Target, an HxsD-like protein from Negativicutes: MNDSRDVKKSIMREYPQLLYPRSVIEQAVSDYAHICRIDLQTGPQVTICRFYDSRAPLQLTVQEFSNYLIELINKRGTSCLS

Starting nanobody binder, numbered sequentially along the chain: QVQLQESGGGLVQPGGSLTLSCAASGYTDGIVLMGWFRQAPGKENEGVAAISVRDGLTTYADSVKGRFTISRDNAKDTVYLRMNSLKPEDTAIYYCASVGLNPRSGKNAEYWGQGTQVTVSS

Predicted complex (target, then binder):
């Protein structure tokens, strides 16, 4: 029996740490705290973000979050975030 | 929108050298960062080196520091990975990756190449 309509939707994204420094991801999670819930799991090679309970459509929220990460990287450079 | 093409892989003896190239084409003006990843059989994908387009600063995995050098062409659309003192454990498929702003929609733009094989064996 498939009961998927009753299961809370979430989206998971993997962000390679070489491309997306951990501090940039942490800043973005903090900045998005009033928009959606984001559970963060940091491993040695990737950071995994799980997005749920979004005030906006979830797929769009994840896309905007990912763009925001790139905007933060562009403003800061990568080396100061080691 | 962005295509990445790796080249320069091959078979080399331990202690040898190779230089990989990654050429970017398409809407490259929004690229913020380019890097190299590798995946050996049965292993997870591992970041190797990255270079910031804006300021040229580089980051390396500990396992390759002092042996590998990432650089970017003055023309800005090609990055290189110069690999020296190669070891059998460097054997992997090497992938180029880029992240950047999508100028059309403002959405994230993460692109990956198809990979080039590097084999270090006597």
């Amino acid at each position: 029996m498939n009961d998927s309509r009753d299961v809370k939707k979430s989206i998971m994204r993997e962000y390679p740490q070489l491309l997306y420094p951990r501090s940039v991801i942490e800043q973005a999670v903090s900045d998005y705290a009033h928009i959606c819930r984001i559970d963060l799991q940091t491993g040695p090679q990737v950071t995994i973000c799980r997005f749920y309970d979004s005030r906006a459509p979830l797929q769009l929220t994840v896309q905007e979050f990912s763009n925001y990460l790139i905007e933060l990287i562009n403003k800061r450079g990568t080396s100061c975030l080691s | 929108q962005v295509q990445l093409q790796e080249s320069g892989g091959g078979l080399v003896q331990p202690g040898g050298s190779l230089t990989l190239s990654c050429a970017a084409s398409g809407y490259t003006d929004g690229i913020v960062l380019m890097g190299w990843f590798r995946q050996a059989p049965g292993k997870e994908n591992e970041g190797v080196a990255a270079i910031s387009v804006r300021d040229g600063l580089t980051t390396y995995a500990d396992s390759v520091k002092g042996r590998f050098t990432i650089s970017r062409d003055n023309a800005k659309d090609t990055v290189y990975l110069r690999m020296n003192s190669l070891k059998p454990e460097d054997t992997a498929i090497y992938y180029c990756a880029s992240v950047g702003l999508n100028p059309r929609s403002g959405k994230n733009a993460e692109y990956w190449g198809q990979g080039t094989q590097v084999t270090v064996s006597s």

All structures and outcomes below were computed, and none was confirmed by experiment.

## Round 1: position 54

The binder's arginine 54, in CDR2, was changed to tyrosine. The starting design had no reliable pose, so the arginine's contacts were unknown. The modelled interface deteriorated, and the start remained the parent sequence. The variant could not be placed reliably either, leaving the result unexplained.

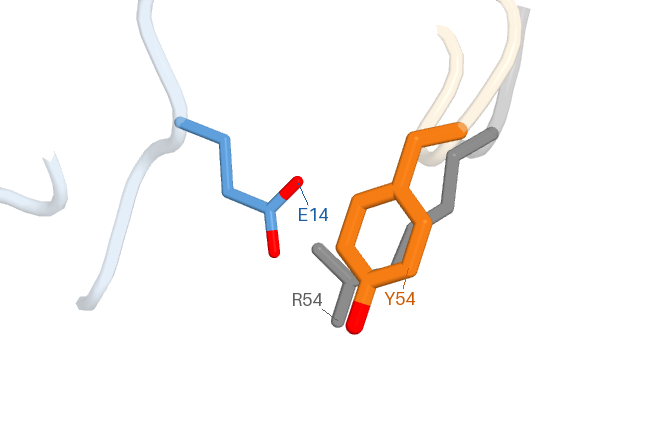
Arginine 54 (old side chain, gray) to tyrosine (new, orange) near target Glu14 (blue), with the old binder overlaid on the new pose. In every panel, a dashed line is a polar contact in that particular model; a bond that most other predictions lack is treated as absent in the text.

## Round 2: position 52

Serine 52, another CDR2 residue with unknown contacts, was changed to arginine. The modelled interface improved greatly, and this variant became the parent sequence. Arg52 hydrogen-bonded to the backbone of target Ile73, Arg76 and Gly77, where a helix runs into a loop. Helix ends often expose carbonyl oxygens, and arginine probably anchored the binder by reaching several at once.

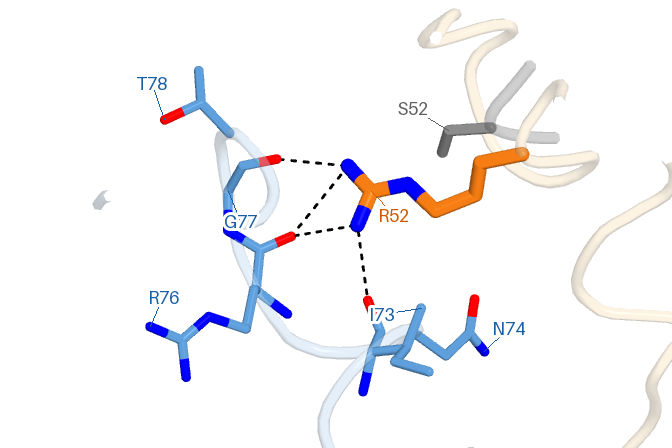
Serine 52 to arginine, with target Ile73, Arg76 and Gly77.

## Round 3: position 54

Binder arginine 54, which now hydrogen-bonded to the backbone of target Asn74 and Arg76, was changed to serine. The modelled interface deteriorated. Ser54 only grazed Asn74 and was probably too short to supply those bonds.

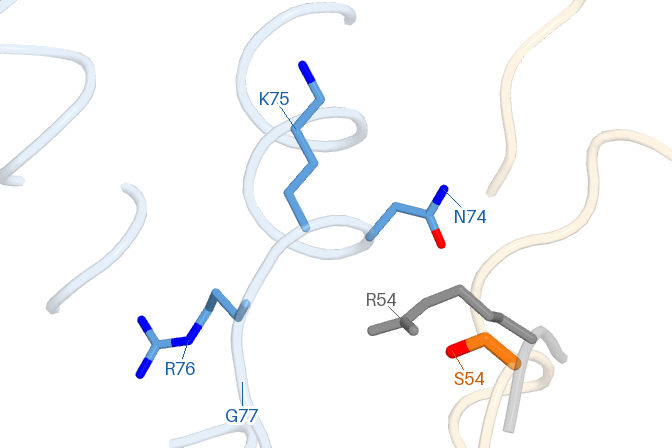
Arginine 54 to serine, with target Asn74 through Gly77.

## Round 4: position 59

Changing threonine 59 to alanine shortened a CDR2 side chain that rested against target Leu18. This substitution made the modelled interface deteriorate. Ala59 met target Leu81 instead, apparently a poor exchange for covering Leu18.

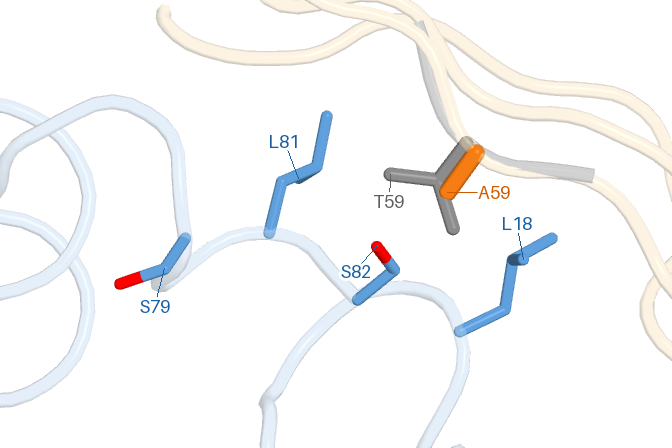
Threonine 59 to alanine, with target Leu18 and Leu81.

## Round 5: position 50

In CDR2, alanine 50 also lay against target Leu18 and was changed to tyrosine. The modelled interface deteriorated sharply. Tyr50 hydrogen-bonded to the Leu18 backbone and new packing appeared elsewhere, but binder Arg54 lost its bond to target Arg76, and binder Leu101 left target Glu71. The bulky ring may have shifted the binder.

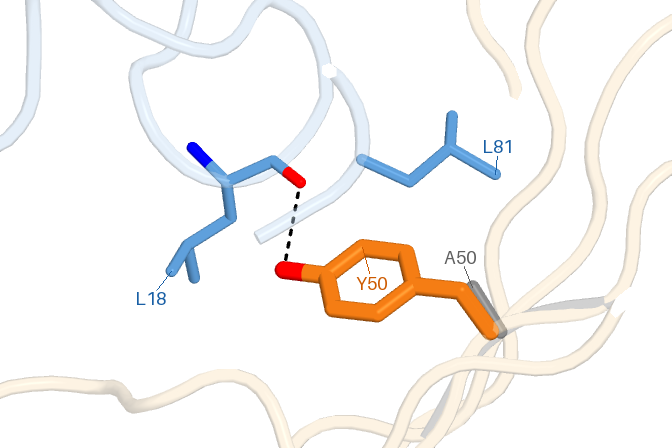
Alanine 50 to tyrosine near target Leu18 and Leu81, with the old binder overlaid on the new pose.

## Round 6: position 100

Glycine 100 in CDR3, which just brushed target Ile70, was changed to tryptophan. The modelled interface held about level, and the substitution was not kept. Trp100 made similarly little contact, so gains by binder Val99 and Asn108 may have offset the loss of binder Leu101's contact with target Glu71.

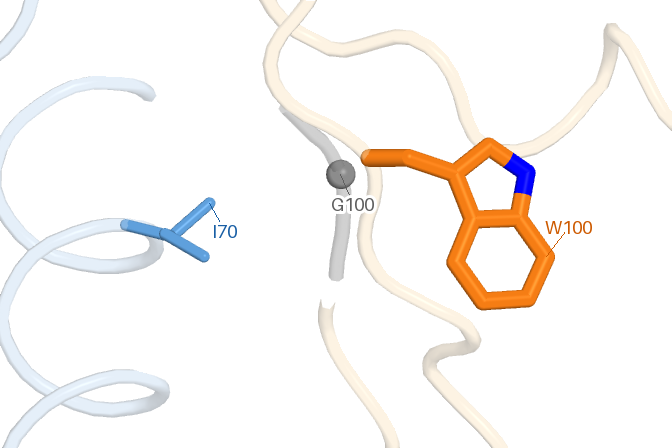
Glycine 100 to tryptophan, with target Ile70.

## Round 7: position 57

Leucine 57, a CDR2 residue packed against target Thr78, was changed to threonine. The modelled interface deteriorated. Thr57 held no lasting contact, and binder Arg54 lost its bond to target Arg76, suggesting that leucine's longer nonpolar side chain had helped seat CDR2.

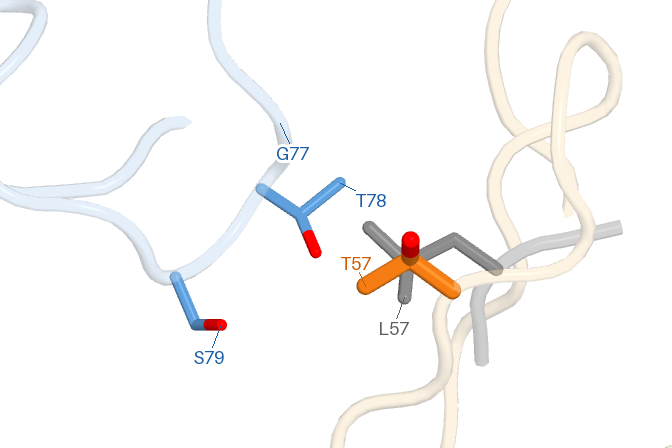
Leucine 57 to threonine, with target Gly77, Thr78 and Ser79.

## Round 8: position 54

The binder's arginine 54, bonded to the backbone of target Asn74 and Arg76, was changed to asparagine. A large deterioration of the modelled interface followed. Asn54 bonded only to Asn74, while binder Arg52 lost its bond to Arg76 and binder Leu57 left target Thr78. Like serine, asparagine seemed to lack the reach and charge to bridge both backbone sites.

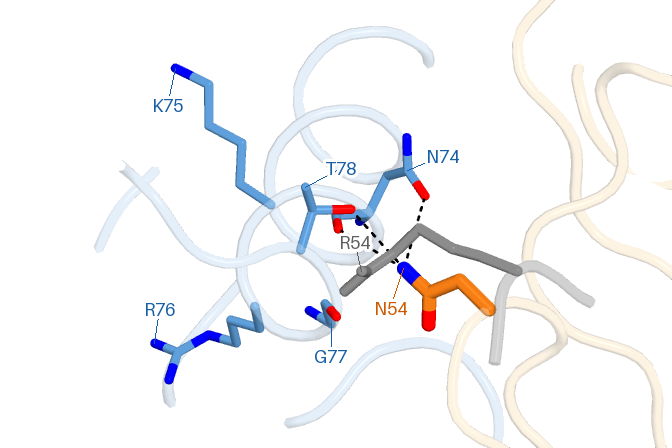
Arginine 54 to asparagine, with target Asn74 through Thr78.

## Round 9: position 57

Binder leucine 57, still against target Thr78, was changed to serine. The modelled interface deteriorated here too. Ser57 had no stable partner, and binder Leu33 came away from target Ile73. As with threonine, a short polar side chain apparently could not replace leucine's packing.

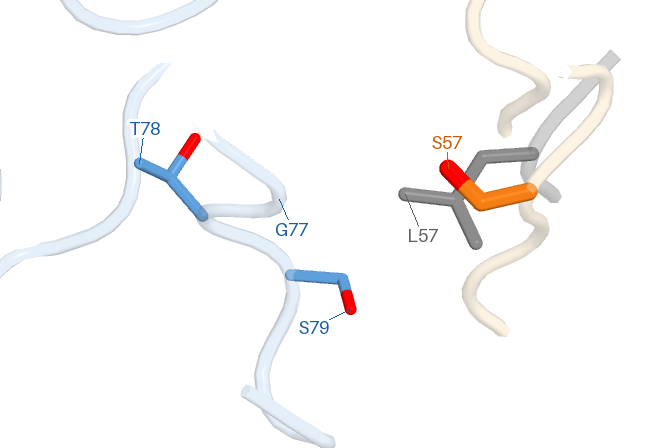
Leucine 57 to serine, with target Gly77, Thr78 and Ser79.

## Round 10: position 102

Asparagine 102 in CDR3, whose backbone hydrogen-bonded to target Asn67, was changed to glutamine. The modelled interface was essentially unchanged, and the parent sequence stayed. Gln102 made no consistent contact, suggesting that the bond had contributed little.

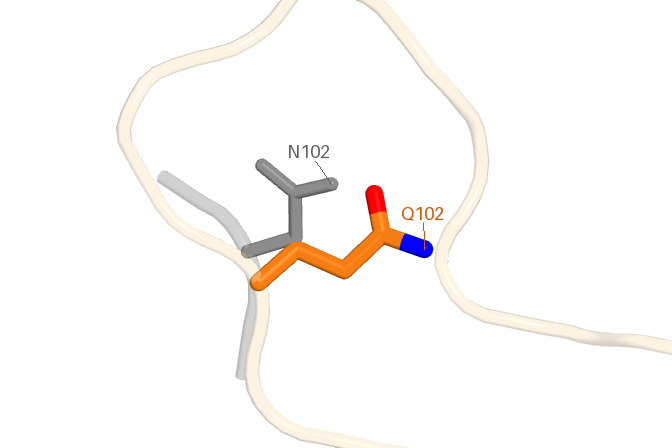
Asparagine 102 to glutamine, with no target residue near enough to draw.

## Round 11: position 110

Changing glutamate 110 to alanine removed a CDR3 charge that lightly touched target Pro16 and Tyr20. The modelled interface deteriorated, and Ala110 had no lasting contact. Glutamate may have offered a useful polar group near Tyr20, though such faint contacts did not settle the cause.

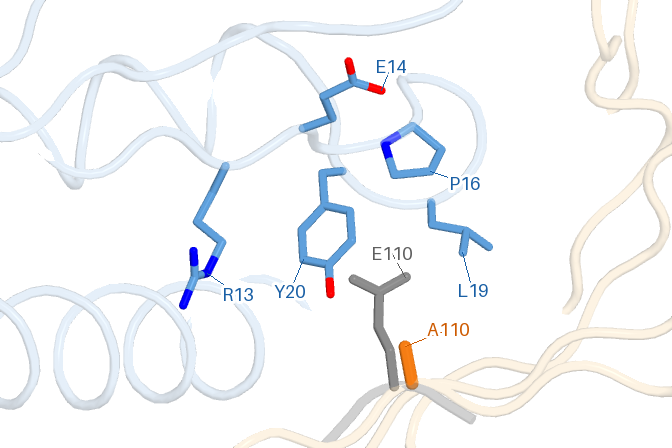
Glutamate 110 to alanine, with target Arg13, Pro16, Leu19 and Tyr20.

## Round 12: position 105

Serine 105, a CDR3 residue without a regular target partner, was changed to aspartate. This left the modelled interface much as before, and serine was retained. Asp105 also stayed clear of the target, which probably explained the tolerance, although binder Leu101 lost contact with target Glu71.

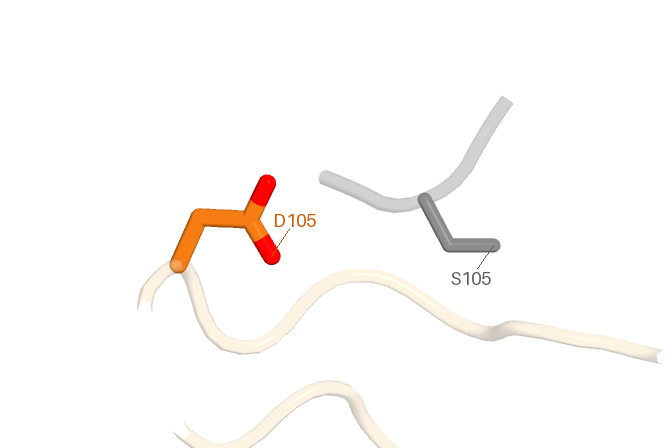
Serine 105 to aspartate, with the old binder overlaid on the new pose and no target residue near enough to draw.

## Round 13: position 32

In CDR1, valine 32 sat against target Ile70 and Asn74 and was changed to leucine. The modelled interface deteriorated severely, and no dependable pose remained. Since both side chains are hydrophobic, the likely problem was fitting leucine's longer shape against the helix.

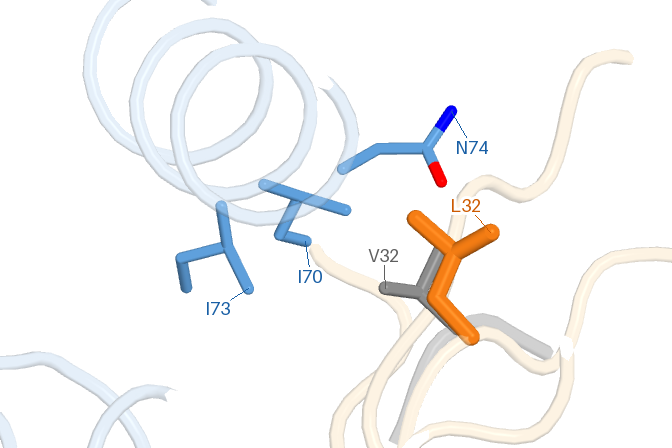
Valine 32 to leucine, with target Ile70, Ile73 and Asn74.

## Round 14: position 55

Aspartate 55 in CDR2, which had no persistent target contact, was changed to serine. The modelled interface deteriorated greatly, and the binder's placement became uncertain. Target contacts did not explain this. The aspartate may have shaped the loop that presented binder Arg52 and Arg54.

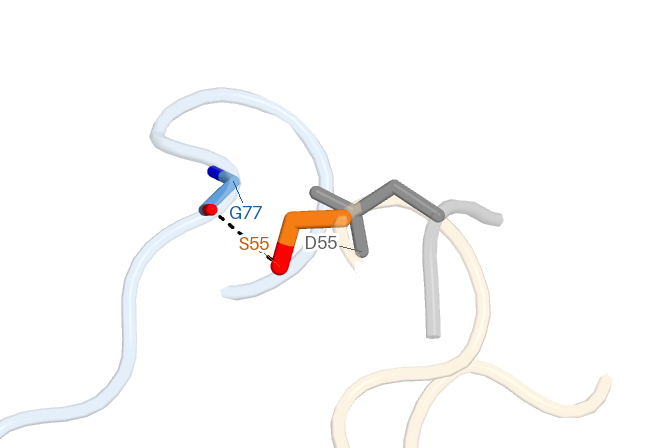
Aspartate 55 to serine, with target Gly77.

## Round 15: position 108

Asparagine 108 in CDR3, which leaned on target Ser66, was changed to glycine. The modelled interface improved, and Gly108 joined Arg52 in the parent sequence. Its backbone hydrogen-bonded to target Asn67. Binder Val99 and Lys107 gained packing against target Leu19 and Gln63, respectively, while binder Leu33 and Leu57 lost theirs with target Ile73 and Thr78. Removing the side chain probably let CDR3 settle closer to the helix.

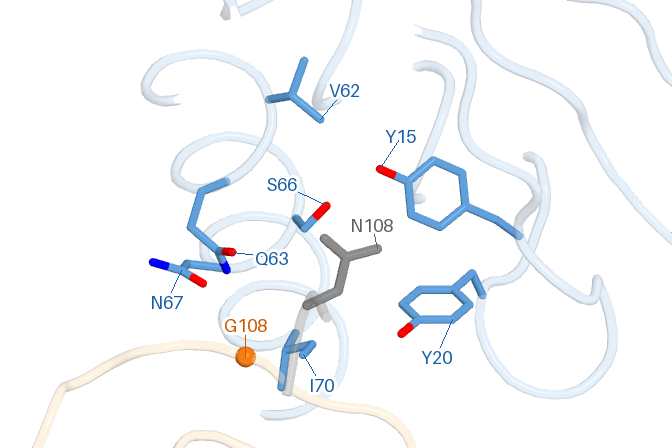
Asparagine 108 to glycine, with target Gln63, Ser66 and Asn67.

## Round 16: position 108

Binder glycine 108, bonded through its backbone to target Asn67, was next changed to serine. The modelled interface stayed about the same, so glycine remained. Ser108 kept that bond, added hydrogen bonds to target Gln63 and Asn67, and touched target Ser66, but binder Glu110 lost its hydrogen bond and packing with target Tyr20. A second small residue apparently fitted, with gains and losses cancelling.

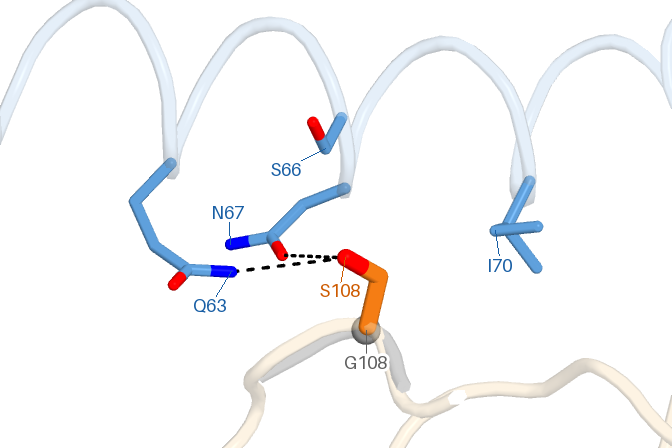
Glycine 108 to serine, with target Gln63, Ser66, Asn67 and Ile70.

## Round 17: position 99

Changing valine 99 to isoleucine lengthened a CDR3 side chain lying against target Leu19 and Tyr20. The modelled interface improved, and the substitution entered the parent sequence. Ile99 kept both contacts and also reached target Ile70. Filling this hydrophobic space probably outweighed two losses: binder Gly106's backbone bond to target Asn67, and binder Glu110's packing against Tyr20.

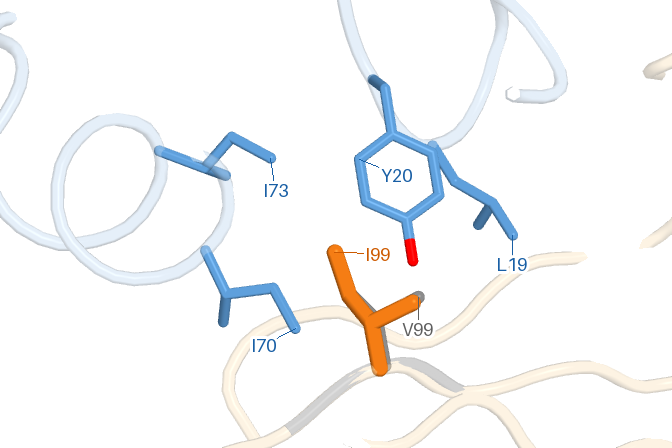
Valine 99 to isoleucine, with target Leu19, Tyr20, Ile70 and Ile73.

## Round 18: position 52

Binder arginine 52, then bonded to the backbone of target Ile73 and Arg76, was changed to asparagine. The modelled interface deteriorated steeply. Asn52 only skimmed target Ile73 and Gly77, and binder Arg54 traded both its backbone bonds for one to the side chain of target Asn74. Asparagine, like the original serine, was probably too short to anchor CDR2.

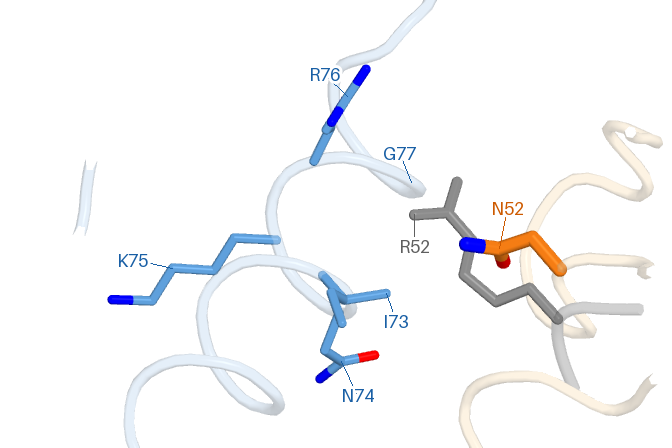
Arginine 52 to asparagine, with target Ile73 through Gly77.

## Round 19: position 32

The binder's valine 32, in contact with target Ile70 and Asn74, was changed to glutamate. The result was a large deterioration of the modelled interface, with no trustworthy pose. Like leucine, glutamate may have been too long, with the added cost of placing a charge beside Ile70.

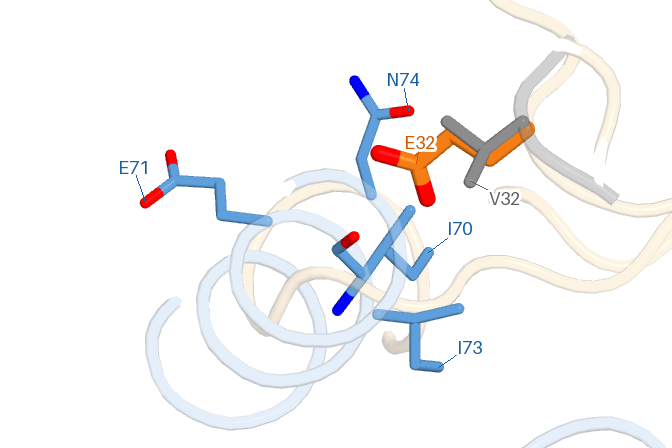
Valine 32 to glutamate near target Ile70, Glu71 and Asn74, with the variant overlaid on the earlier design's pose.

## The resulting design

The best design carried serine 52 to arginine, asparagine 108 to glycine and valine 99 to isoleucine. Its modelled interface was greatly improved over the start and was predicted with confidence.

Final sequence: QVQLQESGGGLVQPGGSLTLSCAASGYTDGIVLMGWFRQAPGKENEGVAAIRVRDGLTTYADSVKGRFTISRDNAKDTVYLRMNSLKPEDTAIYYCASIGLNPRSGKGAEYWGQGTQVTVSS

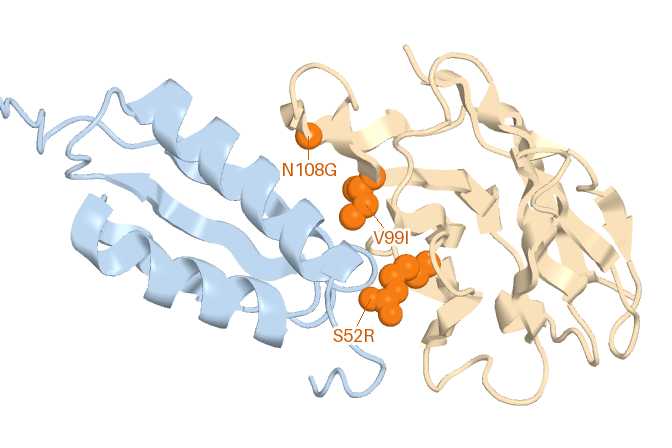
The final complex, with the target pale blue, the binder pale orange and side chains that differ from the start as orange spheres.

## What this target wants

The predictions favored arginines at binder positions 52 and 54, long enough to hydrogen-bond to the target backbone at Ile73, Asn74 and Arg76. They also favored closely fitted, mostly nonpolar side chains: binder Ile99 across target Leu19, Tyr20 and Ile70, binder Val32 and Leu101 on the helix around Ile70, and binder Ala50 and Thr59 on target Leu18. Binder Leu33 and Phe37 also covered Leu19, and framework residues 44, 46 and 47 met target Gln45, though these, like Leu101, were never varied.

In CDR3, the predictions preferred glycine or serine at 108, with its backbone bonded to target Asn67, and glutamate at 110, which ended up bonded to target Tyr20. Binder positions 100, 102 and 105 each tolerated the one substitution tried. The changes to avoid in the binder, as modelled, were shortening either arginine, enlarging residue 32 or 50, trimming 59 or 110 to alanine, putting a short polar residue at 57 while it packed against the target, and replacing Asp55 with serine despite its lack of a steady contact.